Nanobody design against a Limosilactobacillus fermentum protein

The target was a carboxymuconolactone decarboxylase-like domain-containing protein from Limosilactobacillus fermentum, possibly a single domain of it. Its site was helical, with an aromatic patch of tryptophans and phenylalanines alongside lysines and glutamates.

Target sequence: MRDRSFLTVTALITKGAFEQLPYHMQTAKANGITKEEIAEMITQLAFYVGWPNAWSAFNIAKEVWGD

Starting nanobody (VHH): QVQLVESGGALVQPGGSLRLSCAASGFTSPIVEVRWYRQAPGKEREWVAGMNFVFDVESYEDSVKGRFTISRDDARNTVYLQMNSLKPEDTAVYYCNVISLREYWGQGTQVTVSS

A model of the two together, with the target as the first chain:
Amino acid sequence: MRDRSFLTVTALITKGAFEQLPYHMQTAKANGITKEEIAEMITQLAFYVGWPNAWSAFNIAKEVWGD
Amino acid sequence: QVQLVESGGALVQPGGSLRLSCAASGFTSPIVEVRWYRQAPGKEREWVAGMNFVFDVESYEDSVKGRFTISRDDARNTVYLQMNSLKPEDTAVYYCNVISLREYWGQGTQVTVSS
């Protein structure tokens, strides 16, 4: 459940599929992925998917896990 | 050019406190995360604490929770590690690790906890 959410979000960030990303991040949060976990995941992905995609993902994640 | 300067390492007695500093300069892109690692003699380098600047969240390794606190001073581009209730097991070289467009490492600062 959590593992599937990490995989889905990773694939969407890699593809640059940012229209679908908020929905799947909401699912990841509902499945127990924490703000700390998504922050570290995106930070690590940045070295592989490129910083423009990583920053788009950060901004979307801030909306989903925000205050 | 990027520079990371750690400071604050010292010899202290068990139960004592130290504050380590990691001063960052020369970065032209936003800092995403700052981490503290440590390496004791004969052991592998291990993660201690981290602060993600994008989400403003902190995280800690279990053995230091409640004793160590990471904080930042944006005006000085400096991250701190406040270490309280120090134990001999905390003896190590402490390294600052910064993530921006690349991964950067400091030279390390020695912390020794001994009577």
């Amino acid at each position: 459940m959590r593992d599937r959410s990490f995989l889905t979000v990773t694939a969407l960030i890699t593809k640059g599929a940012f229209e679908q990303l908020p929905y799947h991040m909401q699912t990841a949060k509902a499945n127990g992925i924490t703000k700390e976990e998504i922050a570290e995941m995106i930070t690590q992905l940045a070295f592989y998917v490129g910083w423009p995609n990583a920053w788009s993902a950060f901004n979307i994640a801030k909306e989903v896990w925000g205050d | 050019q990027v520079q990371l300067v750690e400071s604050g390492g010292a010899l202290v007695q068990p139960g004592g406190s130290l504050r380590l500093s990691c001063a960052a300069s020369g970065f032209t892109s936003p800092i995403v995360e700052v981490r503290w690692y440590r390496q004791a003699p004969g052991k592998e380098r291990e993660w201690v604490a981290g602060m993600n600047f994008v989400f403003d969240v902190e995280s800690y390794e279990d053995s230091v929770k409640g004793r160590f606190t990471i904080s930042r001073d944006d005006a000085r581009n400096t991250v701190y590690l406040q270490m309280n209730s120090l134990k001999p097991e905390d003896t190590a070289v402490y390294y600052c690790n910064v993530i921006s467009l690349r991964e950067y490492w400091g030279q390390g600062t020695q912390v020794t906890v001994s009577s």

All structures and binding effects were computed, not measured. Numbering is sequential along each chain and follows no antibody scheme. Each mutant was built from, and compared with, the best binder so far, called the incumbent.

The first mutant was p.Val32Asn + p.Leu101Ile. The binder's Val32, in CDR1, lay against target Thr43, Trp51 and Phe58, while its Leu101, in CDR3, met Trp51 through packing and a backbone hydrogen bond. The pair probably impaired binding severely, as modelled. No reliable complex emerged, so any explanation is an inference: a polar amide may have suited the aromatic patch poorly, or isoleucine's branch may have crowded the backbone bond.

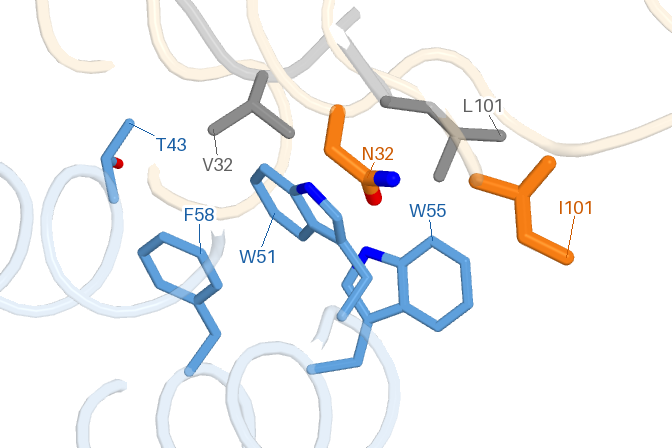
The p.Val32Asn + p.Leu101Ile changes near target Thr43, Trp51, Trp55 and Phe58, with old side chains gray, new ones orange and target residues blue. Here and below, any dashes link polar atoms that lie close in one sampled model; a bond that most other predictions lack is treated as absent in the text.

In p.Val54Arg + p.Arg102Asn, the CDR2 valine had touched target Trp55, Phe58 and Lys62, and the CDR3 arginine had only grazed target Phe47. The variant was predicted to reduce affinity. Its placement was uncertain, but a positive charge beside target Lys62 was a plausible liability.

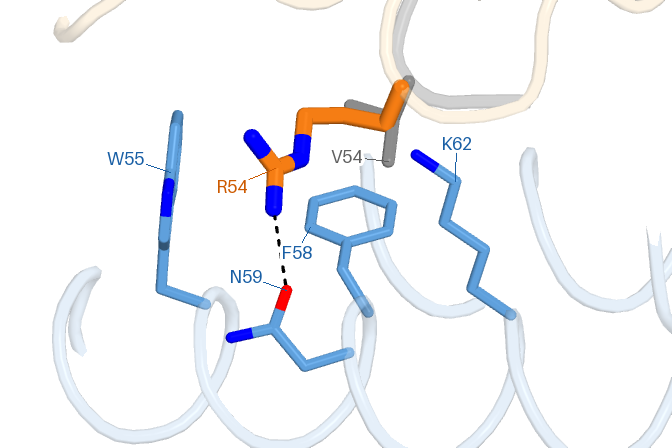
The p.Val54Arg change near target Trp55, Phe58 and Lys62.

The mutant p.Phe55Arg + p.Arg102Phe replaced the same peripheral arginine and a CDR2 phenylalanine that spanned target Lys35, Ala39, Phe58, Ala61 and Lys62. On this prediction, binding would be much weaker. The binder found no convincing position, perhaps because its new Arg55 brought charge into a nonpolar pocket flanked by lysines.

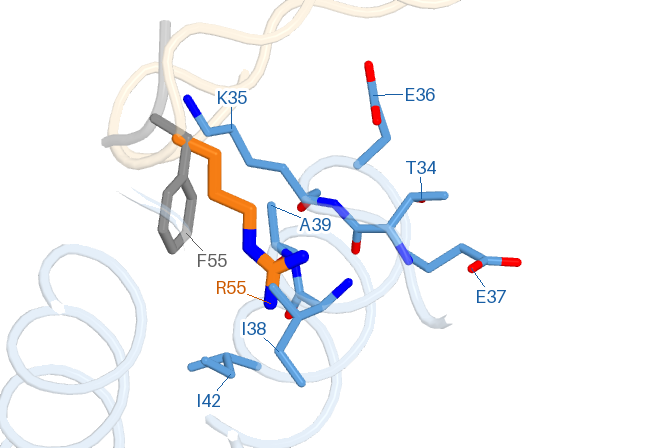
The p.Phe55Arg change, overlaid on the incumbent's pose, near target Lys35, Ile38 and Ala39.

With p.Val54Phe + p.Leu101Gly, the valine beside target Trp55, Phe58 and Lys62 grew, and the leucine on target Trp51 lost its side chain. Predicted binding was badly impaired, and the new contacts could not be trusted. The ring may have been too large, while glycine would give up packing and loosen CDR3.

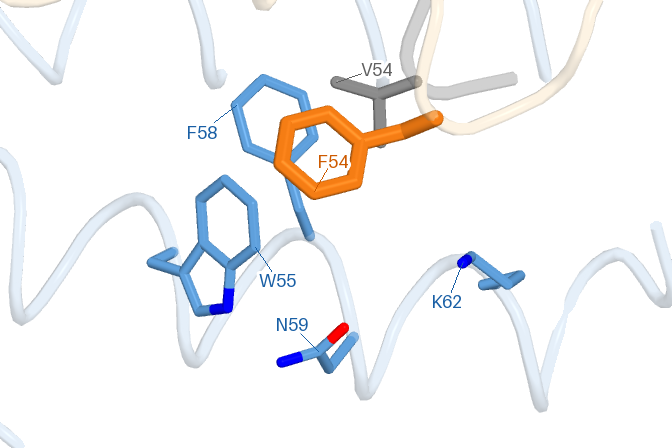
The p.Val54Phe change near target Trp55, Phe58 and Lys62.

Next, p.Val32Thr + p.Val57Met altered the CDR1 valine on the aromatic patch and a CDR2 valine resting on target Lys35 and Glu36. Grafting these onto the incumbent greatly loosened its modelled grip and left the pose unresolved. Threonine is nearly valine's shape, so its polarity may have mattered, although the longer methionine could equally have been responsible.

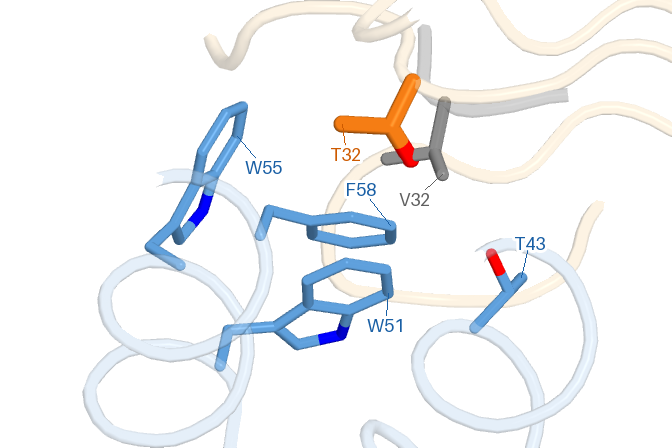
The p.Val32Thr change near target Thr43, Trp51 and Phe58.

In p.Ser59Val + p.Leu101Arg, the CDR2 serine had made no consistent contact, whereas the leucine had engaged target Trp51. By the prediction, the pair probably improved binding, and it became the incumbent. Binder Val59 now reached target Glu36, and binder Arg101 kept both the packing and the backbone bond to Trp51. The valine's added contact may have helped, as may arginine's suitability for lying against an aromatic ring.

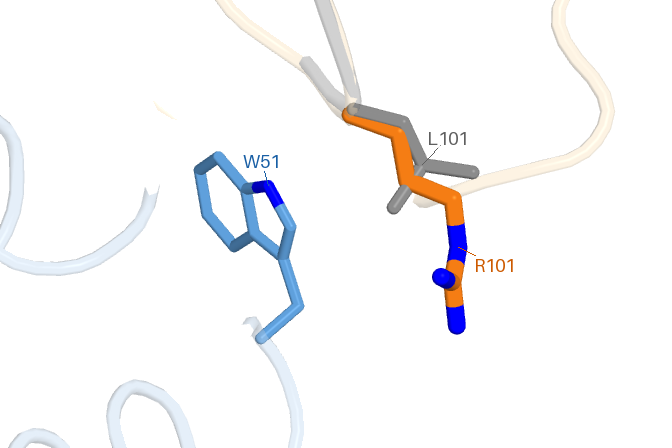
The p.Leu101Arg change beside target Trp51.

The mutant p.Pro30Gly + p.Phe55Leu + p.Arg101His involved all three loops. The proline had rested on target Trp55, the phenylalanine had filled the lysine-flanked pocket, here also touching target Ile38, and the arginine had lain on target Trp51. The variant was computed to enhance affinity, and all three changes were carried forward. Binder Gly30 made no lasting contact, and His101 preserved the arginine's interactions. Binder Leu55 lost Ile38 but kept the rest of the pocket and gained a backbone hydrogen bond to target Lys35. A smaller side chain may have let CDR2 settle closer, though its contribution was not isolated.

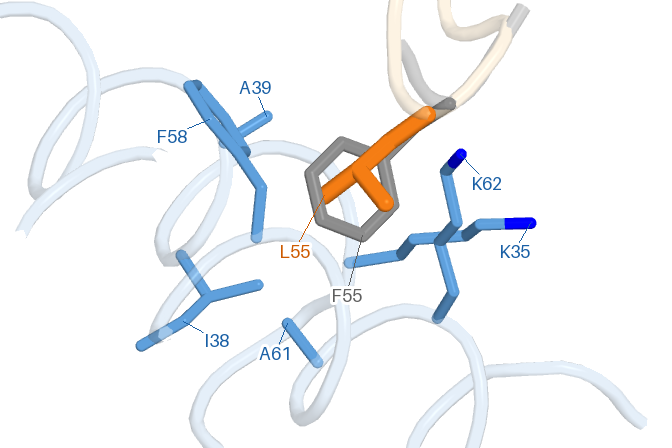
The p.Phe55Leu change near target Lys35, Ile38, Ala39 and Phe58.

In p.Glu33Asn + p.Val59Asn, the CDR1 glutamate had touched target Thr43 and sat near the like charge of target Glu40, while the valine had contacted target Glu36. On this prediction, binding would be weaker. Binder Asn33 only brushed Glu40 and Thr43, while Asn59 still met Glu36. Lost packing on Thr43, or a more polar residue at position 59, may have outweighed any relief of repulsion.

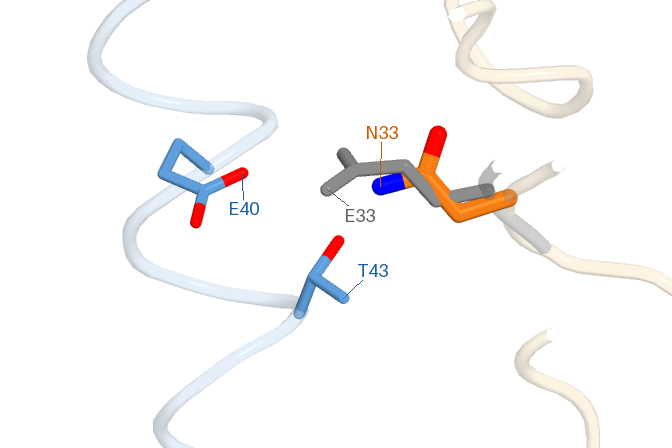
The p.Glu33Asn change near target Glu40 and Thr43.

The changes p.Val54Ser + p.Leu55Asp + p.Val59Ile all fell in CDR2, at residues touching, respectively, the target's Trp55 and Phe58, its pocket and its Glu36. Modelled binding was heavily impaired, with no dependable pose. Serine and aspartate likely stripped the loop of hydrophobic surface, and nearby target lysines may not have repaid the cost of burying a carboxylate.

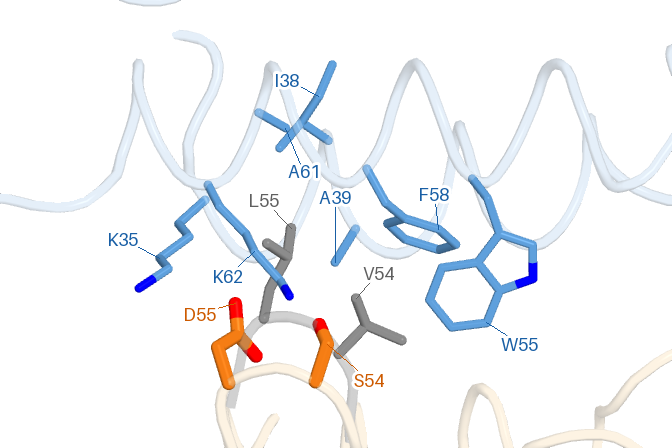
The p.Val54Ser + p.Leu55Asp changes, overlaid on the incumbent's pose, near target Lys35, Trp55, Phe58 and Lys62.

For p.Val32Tyr + p.Leu55Ile + p.Glu103Asp, the valine by then sat among target Trp51, Trp55 and Phe58, the leucine occupied the pocket, and the CDR3 glutamate skimmed target Phe47. Adding these changes sharply loosened the incumbent's predicted grip. No clear arrangement emerged, but tyrosine may have overfilled the valine's space, and isoleucine, which branches nearer the backbone than leucine, may have fitted the pocket poorly.

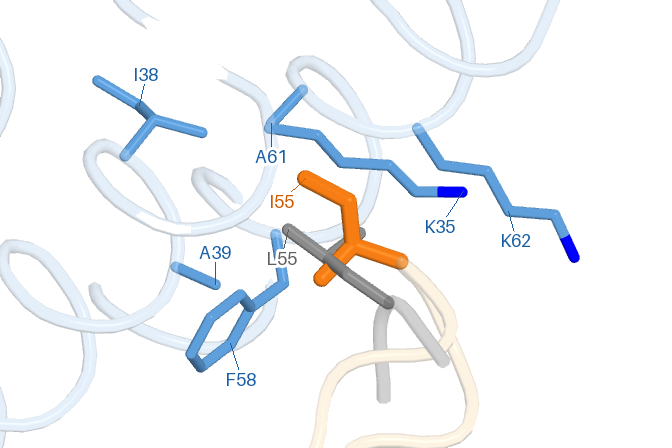
The p.Leu55Ile change near target Lys35, Ala39 and Phe58.

The mutant p.Glu33Leu + p.Leu55Tyr + p.Val57Thr replaced the glutamate near target Glu40 and Thr43, the pocket leucine, and the valine on target Lys35 and Glu36. As computed, it probably impaired binding greatly, and its contacts were indeterminate. Since phenylalanine had fitted the pocket, tyrosine's hydroxyl was a likelier problem than its ring, though either accompanying change could have contributed.

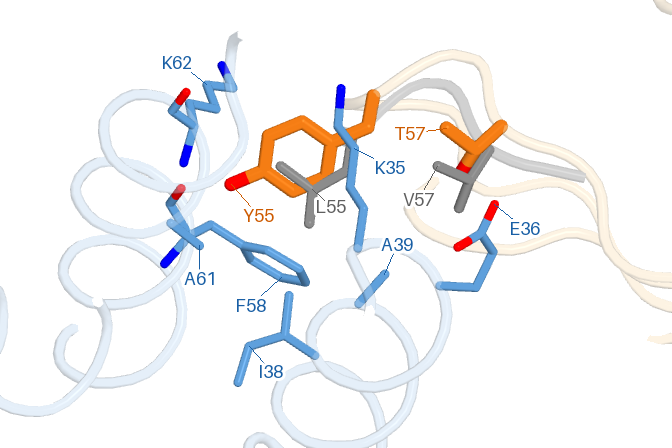
The p.Leu55Tyr + p.Val57Thr changes, overlaid on the incumbent's pose, near target Lys35, Glu36 and Phe58.

Then came p.Arg35Phe + p.Asn52Arg + p.Val59Leu. The binder's Arg35, in CDR1, had formed a salt bridge with target Glu40. Its Asn52, in CDR2, had touched target Ala39 and hydrogen-bonded to target Thr43, and its Val59 had met target Glu36. The variant was predicted to reduce affinity drastically and could not be placed reliably. Phenylalanine cannot form a salt bridge, and arginine was plausibly too long to reproduce the asparagine's bond.

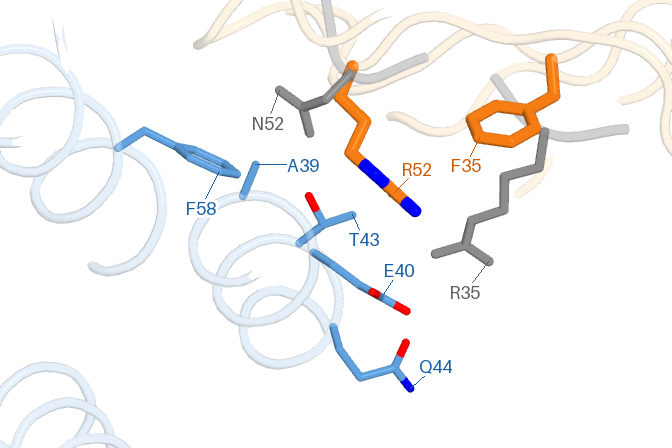
The p.Arg35Phe + p.Asn52Arg changes near target Ala39, Glu40 and Thr43.

In p.Arg35His + p.Ile99Val + p.Arg102Lys, the partner of target Glu40 changed along with a CDR3 isoleucine against target Thr43, Phe47 and Trp51, and the arginine at the edge of Phe47. These changes would be expected to make binding far weaker, and the pose was doubtful. Although each looked conservative, histidine is shorter than arginine and mostly neutral, so it likely lost the salt bridge, while valine offered less packing surface.

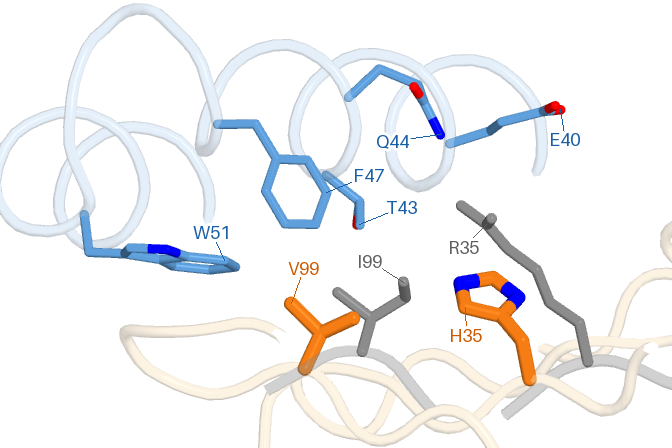
The p.Arg35His + p.Ile99Val changes near target Glu40, Thr43, Phe47 and Trp51.

The pair p.Leu55Lys + p.His101Gly replaced the residues that combined packing with backbone bonds to target Lys35 and Trp51. Computed binding was severely impaired, without a credible complex. The new lysine would face a pocket already bordered by positive charges, and glycine would leave no side chain to cover the tryptophan.

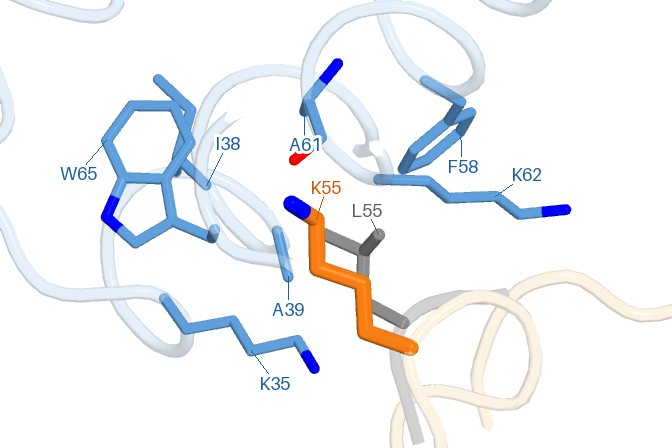
The p.Leu55Lys change, overlaid on the incumbent's pose, near target Lys35, Phe58 and Lys62.

In p.Gly30Pro + p.Leu55Met, the glycine had lacked a stable contact, and the leucine had touched target Lys35, Ala39, Phe58, Ala61 and Lys62. Grafting the pair onto the incumbent improved its modelled grip, and both changes were kept. Binder Pro30 regained target Trp55, while Met55 retained the leucine's neighbors and backbone bond. Proline may have helped by packing and by stiffening CDR1, which would mean the earlier glycine had been carried by its companions. Flexible methionine may also have fitted better, but the contacts did not distinguish it from leucine.

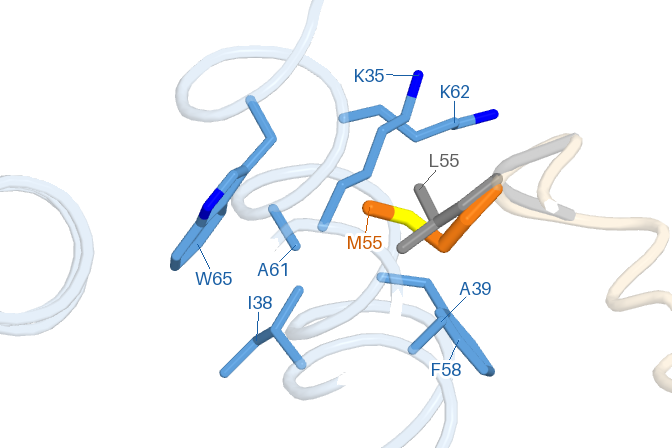
The p.Leu55Met change near target Lys35, Ala39, Phe58 and Trp65.

The mutant p.Arg35Tyr + p.Glu58Tyr exchanged the arginine paired with target Glu40 and a CDR2 glutamate in faint contact with target Glu36. It probably impaired binding by a wide margin, according to the prediction. Binder Tyr35 hydrogen-bonded to Glu40, and binder Tyr58 had no persistent partner. This suggested that a neutral hydrogen bond was a poor substitute for the charge pair.

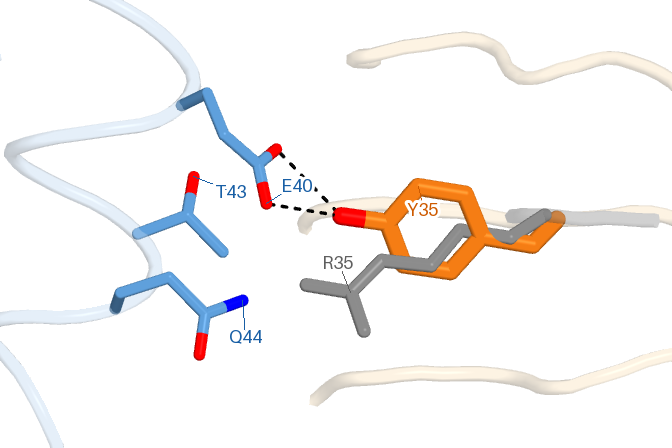
The p.Arg35Tyr change near target Glu40, Thr43 and Gln44.

With p.Val32Asp + p.Arg35Leu, CDR1 changed where it met target Trp51, Trp55 and Phe58, and where it bridged to target Glu40. The variant was modelled as strongly affinity-reducing, with no settled binding mode. Burying an acid among aromatic rings and removing the salt bridge were both likely to be costly.

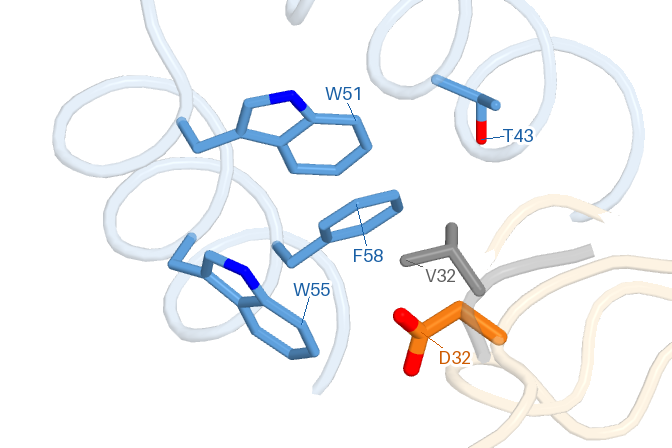
The p.Val32Asp change, overlaid on the incumbent's pose, near target Trp51, Trp55 and Phe58.

The mutant p.Val32Leu + p.Val54Tyr + p.Val57Glu replaced both valines on the aromatic patch and the one against target Lys35 and Glu36. On this prediction, binding would be much weaker. The geometry was unreliable, but the larger side chains may have crowded the patch, and the new glutamate may have been repelled by Glu36.

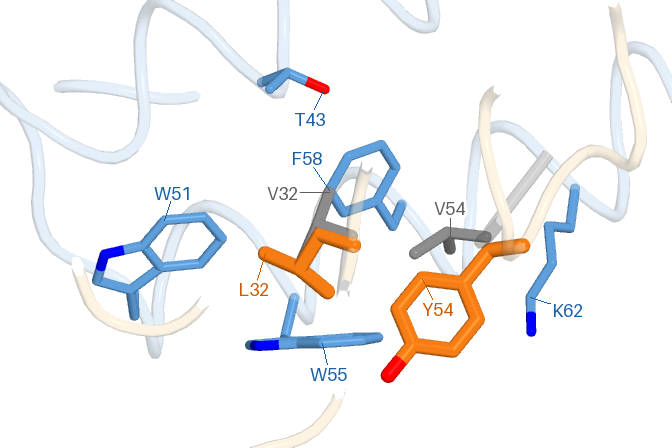
The p.Val32Leu + p.Val54Tyr changes, overlaid on the incumbent's pose, near target Trp51, Trp55 and Phe58.

In p.Val32Leu + p.Val57Pro, the old valines had again contacted the target's aromatic patch and its Lys35 and Glu36. Predicted binding was greatly impaired, and no trustworthy pose was found. Leucine may have been too bulky despite being hydrophobic, or proline may have distorted the CDR2 backbone.

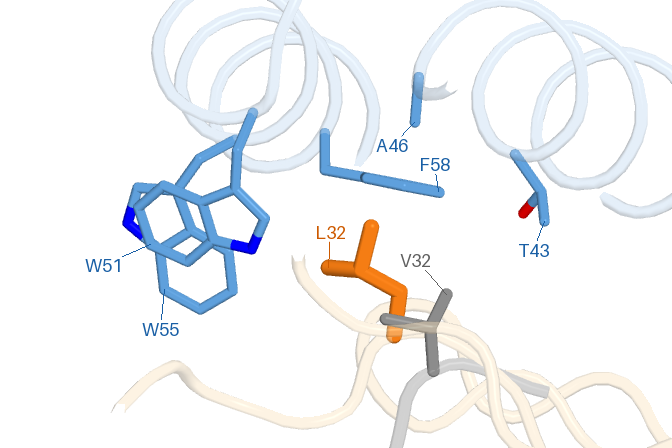
The p.Val32Leu change near target Thr43, Trp51, Trp55 and Phe58.

The best design overall was the incumbent produced by p.Gly30Pro + p.Leu55Met. It differed from the start by p.Phe55Met + p.Ser59Val + p.Leu101His and was predicted to bind far better, through a confidently modelled interface.

Final nanobody: QVQLVESGGALVQPGGSLRLSCAASGFTSPIVEVRWYRQAPGKEREWVAGMNFVMDVEVYEDSVKGRFTISRDDARNTVYLQMNSLKPEDTAVYYCNVISHREYWGQGTQVTVSS

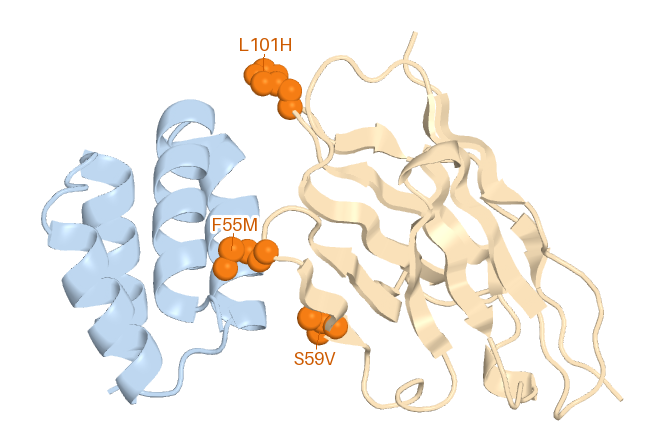
The whole final complex, with the target pale blue, the binder pale orange and side chains that differ from the start as orange spheres.

Because every mutant combined changes, preferences at single positions remained inferences. The predictions favored compact nonpolar side chains over the target's Phe47, Trp51, Trp55 and Phe58, supplied by binder Pro30, Val32, Val54 and Ile99. They favored methionine or leucine at binder position 55, filling the pocket while the backbone bonded to target Lys35, and valines at binder positions 57 and 59 beside target Glu36. Binder position 101 accepted histidine, arginine or leucine, each covering target Trp51 and keeping the backbone bond. The favored polar anchors were binder Arg35, paired with target Glu40, and binder Asn52, bonded to target Thr43.

The predictions disfavored mutants with larger or more polar residues at binder positions 32 and 54, a charge, tyrosine or isoleucine at 55, glycine or isoleucine at 101, or any tested replacement of Arg35 or Val57. Even the binder's Glu33, despite facing a like charge, was retained in every improved design.